# Redesigning a Helical Minibinder Against a DUF2069 Domain-Containing Protein

Our target is a DUF2069 domain-containing protein from a Gammaproteobacteria bacterium.

Target sequence: MQFNRVRFSYWITLTGYFGLVIGIYLWHMWIKKTPAHHMSIMLIFQLGPLMFPLRGLLAGRIYTHAWAMYLAIFYFVLGVWYAGADEDMAFGMYVIASSMLFFAGTLFYTRYASRQATDSAGKPPANHT

Starting binder, 63 residues: DHEEEIVKLLIETVGVAIEIANFPMEFVKNGGKDSDEEEKELMRLIKLFLSKVAELLKKILSQ

Here is the predicted structure of the unmutated complex.
């Protein structure tokens, strides 16, 4: 039974995704206290791309998970960039961890959900009766 | 130098991640069918990715 694996991967994906969204927002808003004019730019640049897959990820769309994997790679790079700065290292590690969860969740979701969908579609139509 | 080594390792790690990401995109296009060889290759790439991430993090933390 693959239902549990599909559901598990779905929640892993959302955990990583919202980890990125919430972590980036809180970092700029409350921890770093980014000045207001820079906050709009940073939120748009860093959170903006995450807004595109939101609806598809919540709906469990397989195609959205497949392309969002490349987005996870972008946030992995961002995490490494922050981790290279001594003051931002903890945030960088958080972003790396969240992006890796997102990456893993999308990887396994696309595999398990696609197999489940193919198995259902492969079940024969009963048109010959 | 140290920064150049981190950048080179990051590029390698991203390259592996992109190869891994190509599997789901092709998998979705092909209706979710893989051969055993493709599954073994994916597992190899995942192990390689995790190894490179570990090496990258060690380089970053050694500053």
């Amino acid at each position: 039974m693959q239902f549990n694996r599909v559901r598990f991967s779905y929640w892993i994906t959302l955990t990583g995704y919202f980890g990125l969204v919430i972590g980036i927002y809180l970092w700029h808003m409350w921890i770093k206290k980014t000045p207001a004019h820079h906050m709009s730019i940073m939120l748009i640049f860093q959170l903006g791309p995450l807004m595109f897959p939101l609806r598809g990820l919540l709906a469990g769309r397989i195609y959205t998970h497949a392309w969002a994997m490349y987005l996870a790679i972008f946030y992995f790079v961002l995490g490494v960039w922050y981790a290279g700065a001594d003051e931002d290292m903890a945030f960088g590690m958080y972003v790396i961890a969240s992006s890796m969860l997102f990456f893993a969740g999308t990887l396994f979701y696309t595999r398990y959900a696609s197999r489940q969908a193919t198995d259902s579609a492969g079940k024969p139509p009963a048109n010959h009766t | 130098d140290h920064e150049e080594e981190i950048v080179k390792l990051l590029i390698e790690t991203v390259g592996v991640a992109i190869e891994i990401a190509n599997f789901p995109m092709e998998f979705v296009k092909n209706g979710g069918k893989d051969s055993d060889e493709e599954e073994k290759e994916l597992m190899r790439l995942i192990k390689l990715f995790l190894s490179k991430v570990a090496e990258l993090l060690k380089k970053i933390l050694s500053q």

Every structure and every change in binding described here was computed by a model from predicted interfaces; nothing was measured.

## 1. Ile20Ser, Phe27Ile, Val28Tyr and Leu56Gly

The starting design was our first current lead, and this step made four changes to it: Ile20Ser, Phe27Ile and Val28Tyr in helix 1, and Leu56Gly in helix 2. Under them, the predicted affinity of the binder moved downward, so the lead stayed as it was.

Ile20 had rested against target Phe103 and Leu107, and Phe27 against Arg111, Ser114 and Arg115; their replacements kept only faint contact. Gly56 lost Leu56's hold on Phe76 and Val80. Tyr28 did gain Ile62 and Tyr63. The likely reason is that three greasy side chains were cut down at once, more than one new tyrosine could repay.

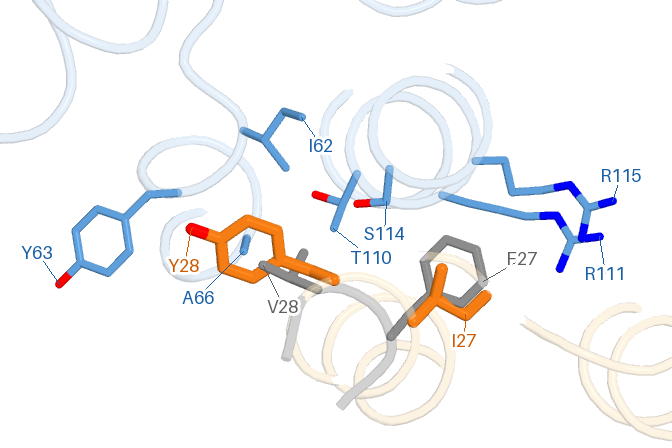
Close-up of Val28Tyr and Phe27Ile, with the old side chains in gray, the new ones in orange and target residues including Ile62, Tyr63, Arg111 and Arg115 in blue. Only one of the repeated predictions is pictured each time, with dashes for its possible hydrogen bonds; a bond that most other predictions lack is treated as absent in the text.

## 2. Ala21Leu, Val28Leu, Leu57Phe and Gln63Lys

Next came Ala21Leu and Val28Leu in helix 1, Leu57Phe in helix 2 and Gln63Lys at the tail. With these four, interaction with the target was predicted to be disfavoured, and the lead was kept.

In the lead, Ala21 sat against target Met69 and Tyr70, with a backbone hydrogen bond to Tyr70, while Leu57 covered Met93 and Ile96. Val28 and Gln63 made only slight contact. The model could not place the changed binder reliably, so we have no new contacts to compare. Larger side chains at 21 and 57 may have been hard to fit, but that is a guess.

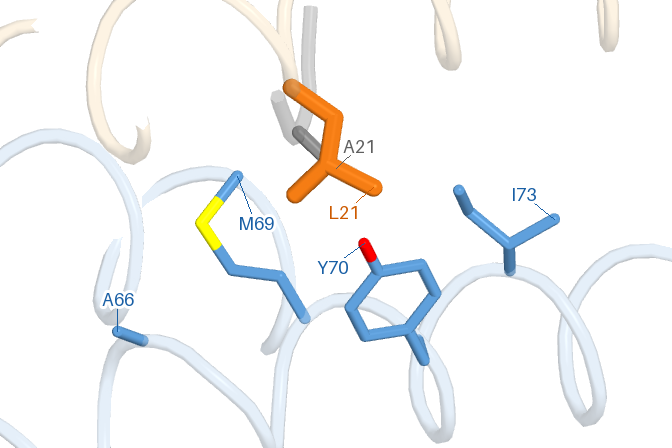
Close-up of Ala21Leu, with target residues Ala66, Met69, Tyr70 and Ile73.

## 3. Leu9Arg and Pro24Asn

This step made two changes in helix 1, Leu9Arg and Pro24Asn. Relative to the current lead, the pair made the predicted interaction far stronger, and it became the new lead.

Position 9 touched nothing on the target before or after. Pro24 had lain against target Ala66, Met69 and Thr110. Asn24 kept Met69 and Thr110, reached Leu107 and added a hydrogen bond to Arg111. Nearby, Asn22 gained a backbone hydrogen bond to Tyr70. A polar side chain beside an arginine plausibly helped, though the two changes were never separated.

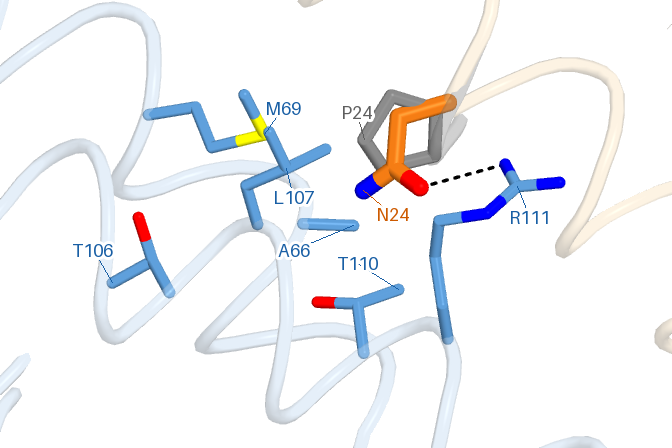
Close-up of Pro24Asn, with target residues including Met69, Leu107, Thr110 and Arg111.

## 4. Ile6Val, Ala21Lys, Asn24Ala and Met25His

Four helix 1 changes followed: Ile6Val, Ala21Lys, Asn24Ala and Met25His. Engineered into the current lead, they loosened predicted binding, and were not carried forward.

Ala24 kept Met69 but lost Leu107, Thr110 and the hydrogen bond to Arg111. Met25 had covered target Tyr63, Ala66 and Trp67; His25 held none of them. Lys21 still lay on Met69 and Tyr70, but its backbone hydrogen bond was gone, as were both of Asn22's hydrogen bonds to Tyr70. Position 6 hardly changed. Lost polar and greasy contacts together probably explain the drop, with no way to divide the blame.

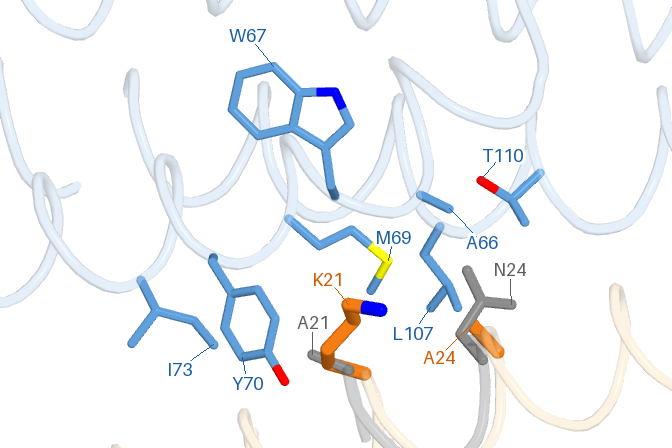
Close-up of Asn24Ala and Ala21Lys, with target residues including Met69, Tyr70, Leu107 and Thr110.

## 5. Asp1Ser

Here a single change, Asp1Ser, was made in the loose start of the chain. With it in place, predicted binding was stronger than for the current lead, and the serine was carried forward.

Neither residue touched the target, and no other contact shifted. The change swapped a negative charge for a small neutral polar group, but the contacts do not explain the gain. Since it was tried alone, at least the credit is clear.

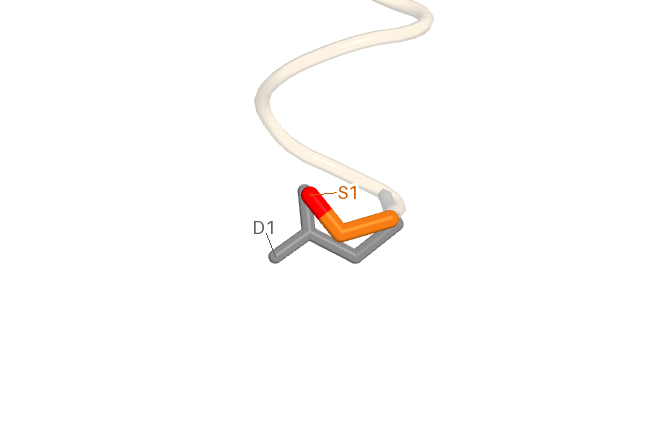
Close-up of Asp1Ser, with no target residue close enough to be drawn.

## 6. Ile18Phe

Another single change, Ile18Phe, fell in helix 1. Under it, the predicted affinity of the binder did not move, and the lead stayed put.

Ile18 had only grazed target Ile73. Phe18 lay properly against Ile73 and Tyr70. The extra aromatic contact apparently bought nothing, which suggests this spot at the edge of the contact area has little to give.

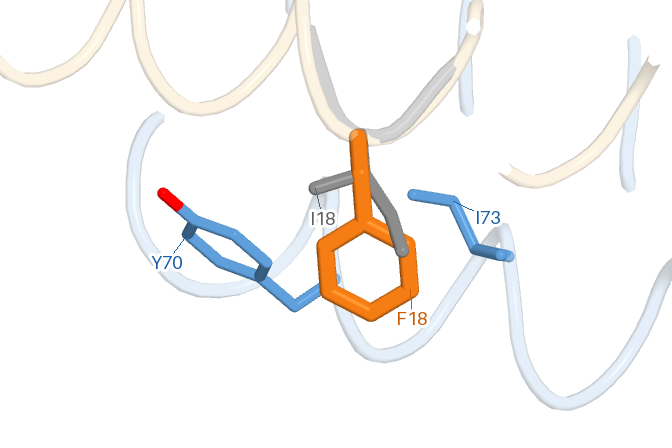
Close-up of Ile18Phe, with target residues Tyr70 and Ile73.

## 7. Leu57Ile

In helix 2, Leu57Ile was tried alone. Interaction with the target was predicted to be unaffected, and the current lead was retained.

Both side chains covered target Met93 and Ile96. Leucine and isoleucine are the same size and equally greasy, so an even result is what we might expect.

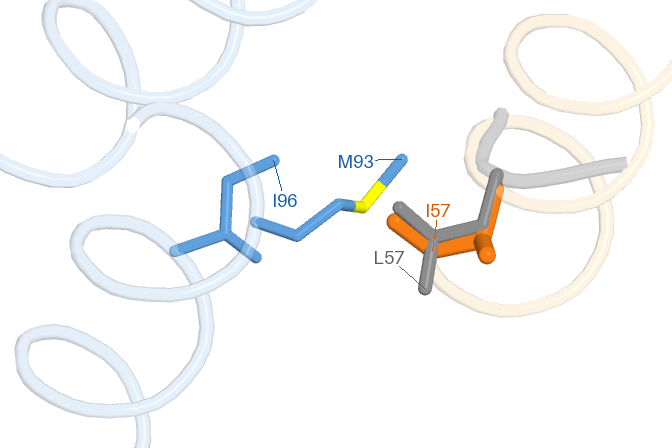
Close-up of Leu57Ile, with target residues Met93 and Ile96.

## 8. Val14Ala, Ala21Met, Phe27Tyr and Asp34Ala

This step combined Val14Ala, Ala21Met and Phe27Tyr in helix 1 with Asp34Ala in the loop. Relative to the current lead, they made the predicted interaction weaker, and were dropped.

Ala14 mostly let go of target Ile73. Met21 kept Met69 and Tyr70 but lost the backbone hydrogen bond, and Asn22 lost both of its own to Tyr70. Tyr27 traded contact with Ser114 for a hydrogen bond to Arg115. Ala34 could no longer form Asp34's salt bridge with Arg115, though Glu39 picked up one with Arg111. The new polar contacts seemingly did not cover the losses.

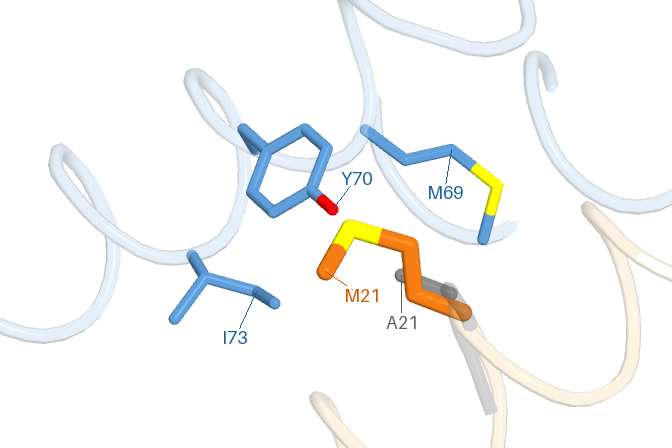
Close-up of Ala21Met, with target residues Met69, Tyr70 and Ile73.

## 9. Leu10Met and Val28Arg

Two helix 1 changes came next, Leu10Met and Val28Arg. Engineered into the current lead, the pair preserved predicted binding, and the lead was unchanged.

Leu10 had covered target Phe76, Val77 and Val80; Met10 kept the two valines. Arg28 held on to Val28's partner Ile62 and added Tyr63. Small gains and losses probably cancelled, since methionine is still greasy and arginine has a long carbon chain to lay on its neighbours.

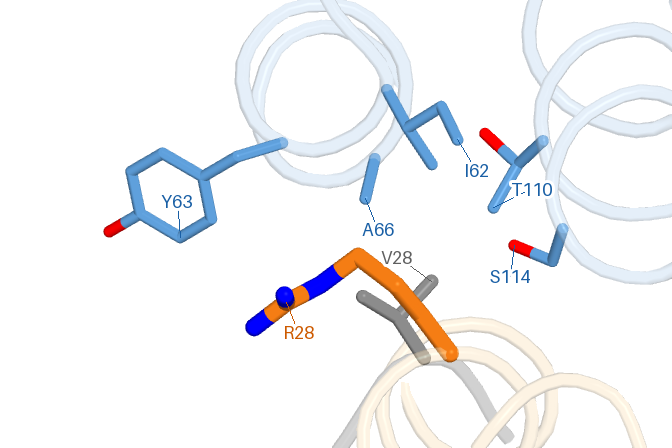
Close-up of Val28Arg, with target residues including Ile62, Tyr63 and Ala66.

## 10. Leu10Phe and Leu50Ala

Position 10 came up again, as Leu10Phe in helix 1, together with Leu50Ala in helix 2. With both in place, predicted binding was weaker than for the current lead, which therefore stood.

Phe10 kept Val77 and Val80 but not Phe76. Val14 moved from target Ile73 to Phe76, and Ile18 took up Ile73. Leu50 had only skimmed Met100, and Ala50 did not reach it. The bulkier phenylalanine may have pushed its neighbours out of place, but the smaller residue at 50 could share the blame.

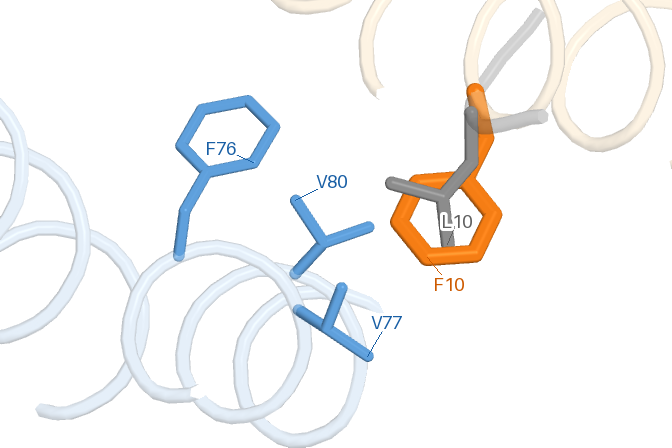
Close-up of Leu10Phe, with target residues Phe76, Val77 and Val80.

## 11. Ser51Ile

Ser51Ile, in helix 2, was made alone. Under this change the predicted affinity did not move, and the lead carried on.

Neither serine nor isoleucine met the target here. Phe27 regained contact with Arg115, without visible benefit. A residue facing away from the target would be expected to matter little to binding.

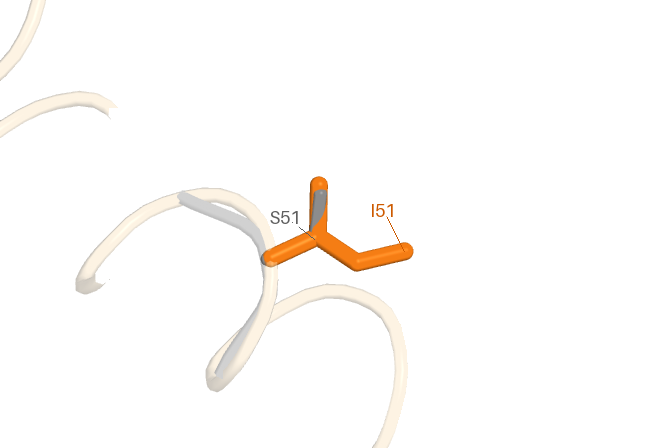
Close-up of Ser51Ile, with no target residue close enough to be drawn.

## 12. Leu10Phe, Asp34Pro, Ile46Leu and Leu57Ala

Four changes arrived together: Leu10Phe in helix 1, Asp34Pro in the loop, and Ile46Leu and Leu57Ala in helix 2. Interaction with the target was predicted to be strongly disfavoured, and the lead was kept.

Phe10 held all three of Leu10's partners, and Leu46 stayed on target Leu107. But Ala57 lost Met93 and Ile96, and Pro34 merely leaned on Arg115 where Asp34 had made a salt bridge. Gly31 also lost its backbone hydrogen bond to Thr118, and Phe49 its contact with Phe103. A missing charge and a shortened greasy side chain are the plainest suspects.

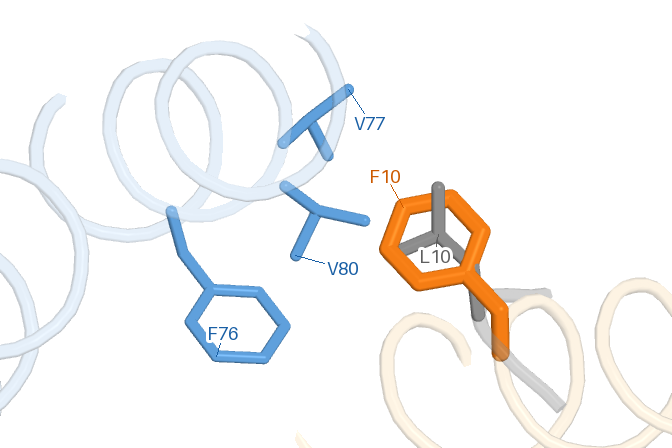
Close-up of Leu10Phe, from the set that also held Asp34Pro, Ile46Leu and Leu57Ala, with target residues Phe76, Val77 and Val80.

## 13. Asn22Phe and Asn24Tyr

Two helix 1 asparagines were replaced by aromatics, Asn22Phe and Asn24Tyr. Relative to the current lead, this made the predicted interaction far weaker, and it went no further.

Asn22 had made two hydrogen bonds to target Tyr70, one through its backbone; Phe22 made neither and only brushed that residue. Tyr24 kept Met69, Leu107 and Thr110 and lay against Arg111, but without Asn24's hydrogen bond. Bulk seems a poor substitute for polar groups here, though the two positions cannot be judged separately.

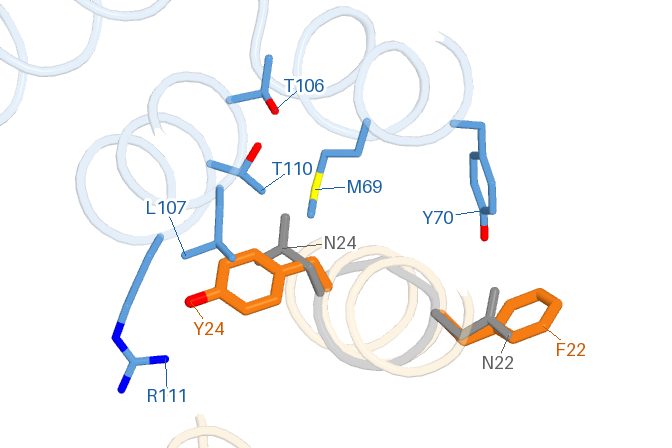
Close-up of Asn24Tyr and Asn22Phe, with target residues including Met69, Tyr70, Leu107 and Arg111.

## 14. Ala21Val and Leu56Lys

Ala21Val in helix 1 was paired with Leu56Lys in helix 2. Engineered into the current lead, the pair greatly loosened predicted binding, and the lead stood.

Val21 kept target Met69 and Tyr70 and added Phe103, but the backbone hydrogen bonds of residues 21 and 22 to Tyr70 both disappeared. Lys56 gave up Leu56's contact with Phe76. A charged lysine fits poorly in a greasy patch, which may be part of the reason.

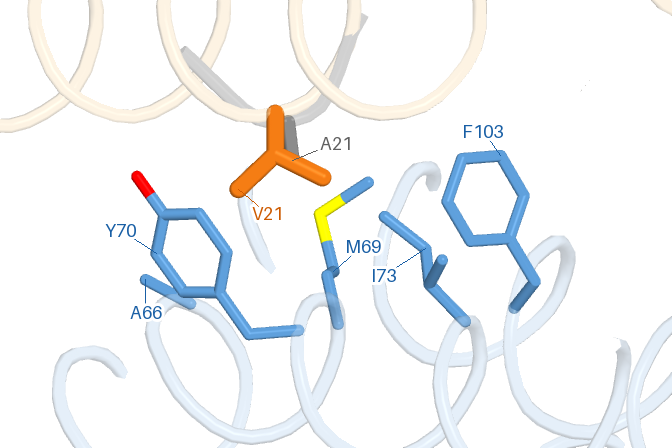
Close-up of Ala21Val, with target residues including Met69, Tyr70 and Phe103.

## 15. Leu10Thr and Asp34Glu

Leu10Thr in helix 1 was joined by Asp34Glu in the loop. With both in place, predicted binding was about the same as for the current lead, so nothing was carried forward.

Thr10 was left with faint contact to target Val77 and Val80. Glu34 kept the salt bridge with Arg115 and made another with Arg111. The added charge pairing may have offset the lost greasy contact.

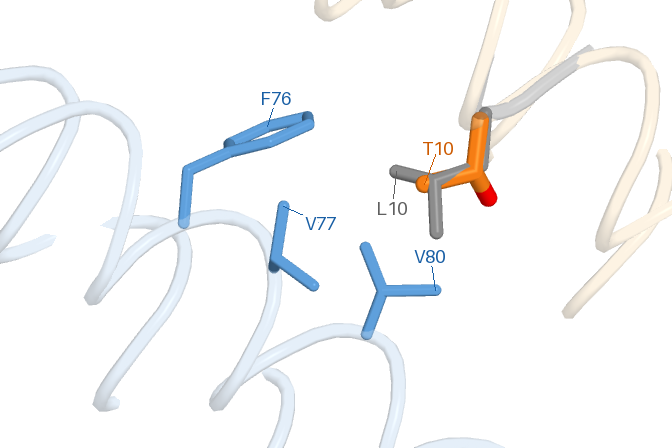
Close-up of Leu10Thr, with target residues Phe76, Val77 and Val80.

## 16. Asn22Asp, Phe23Leu, Phe49His and Leu57Ile

This step made Asn22Asp and Phe23Leu in helix 1, and Phe49His and Leu57Ile in helix 2. Under these changes, the predicted affinity of the binder moved upward, and all four entered the new lead.

Asp22 kept both hydrogen bonds to target Tyr70, and Ile57 kept Met93 and Ile96. Leu23 lost a faint touch on Arg111, while His49 gave up most of Phe49's contact with Phe103. Phe27 regained Arg115. The contacts do not clearly explain the gain. Leu57Ile had been neutral alone, so the benefit probably lies with the others or the combination.

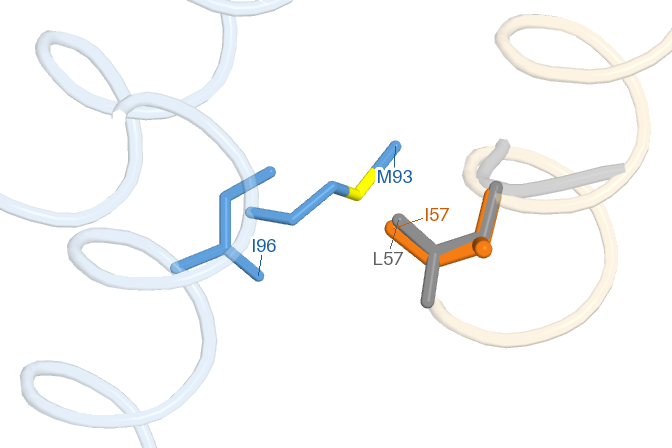
Close-up of Leu57Ile, with target residues Met93 and Ile96.

## 17. Ala17Val and Gln63His

Ala17Val in helix 1 was tried with Gln63His at the tail. Interaction with the target was predicted to be disfavoured, and the lead held.

Val17 kept Ala17's partners, Ile73 and Phe103, and His63 gained a hydrogen bond to Asp86. Yet Val14 lost Ile73, and Ile60 exchanged Val80 for Ala83. The extra bulk at 17 may have nudged the helix, though this is uncertain.

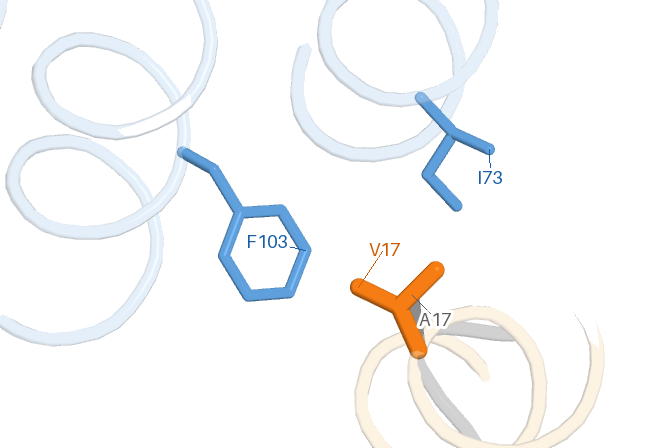
Close-up of Ala17Val, with target residues Ile73 and Phe103.

## 18. Ala21Lys and His49Phe

The last step put Ala21Lys in helix 1 and returned position 49, in helix 2, to phenylalanine with His49Phe. Relative to the current lead, the pair made the predicted interaction far weaker, and it was set aside.

Phe49 recovered its contact with target Phe103. Lys21 stayed on Met69 and Tyr70 and made a hydrogen bond to Tyr70, but the backbone bond at 21 and both of Asp22's bonds to Tyr70 were lost, along with Met25's contact with Tyr63. A long, charged side chain probably disturbed this close-fitting stretch.

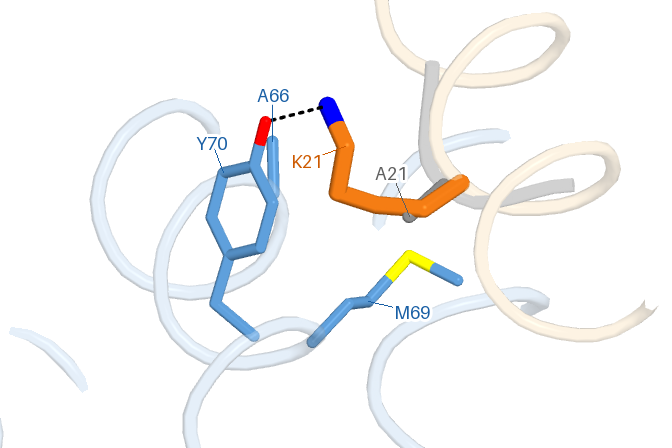
Close-up of Ala21Lys, with target residues Ala66, Met69 and Tyr70.

## What this target wants from a binder

The lead set in step 16 was therefore the overall best, and its predicted binding was far stronger than that of the starting design: SHEEEIVKRLIETVGVAIEIADLNMEFVKNGGKDSDEEEKELMRLIKLHLSKVAELIKKILSQ

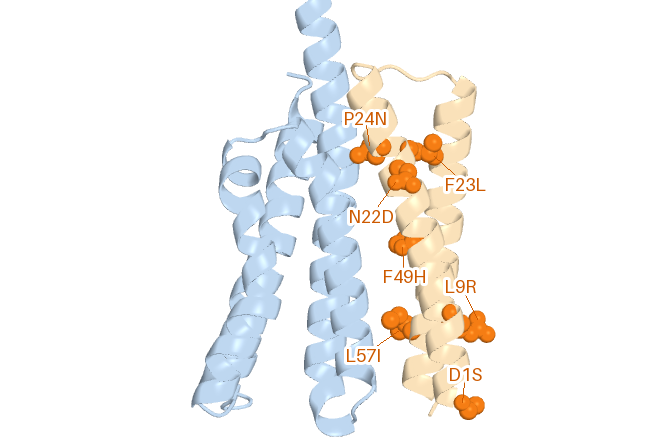
The whole final complex, with the target in pale blue, the binder in pale orange and the side chains that differ from the start as orange spheres.

The predictions favor a first helix that is greasy along most of its contact face, with a small, polar stretch in the middle. Position 21 is best left as alanine: leucine, lysine, methionine and valine all appeared only in weakened designs, though always with other changes. Next to it, position 22 wants a polar side chain that can hydrogen-bond to target Tyr70, and both asparagine and aspartate served. Asparagine suits position 24, near Arg111; alanine and tyrosine there came only in losing sets. Met25 should probably stay, to cover Tyr63, Ala66 and Trp67.

Position 10 accepted methionine and, alongside Asp34Glu, threonine, while phenylalanine appeared only in losing sets. Position 34 favors an acid facing Arg111 and Arg115, and both losing sets that removed it pointed the same way.

On the second helix, position 57 needs a mid-sized greasy side chain against Met93 and Ile96, and leucine and isoleucine were interchangeable. Leucine at 56 looks safer than glycine or lysine. Histidine at 49 came in with a winning set, but its own share is unknown.

What to avoid, then, is bulk or charge at 21, the loss of polar groups at 22 and 24, and the loss of the acid at 34. Contacts are not the whole story either: Asp1Ser helped without touching the target, and Ile18Phe added contact for no predicted gain.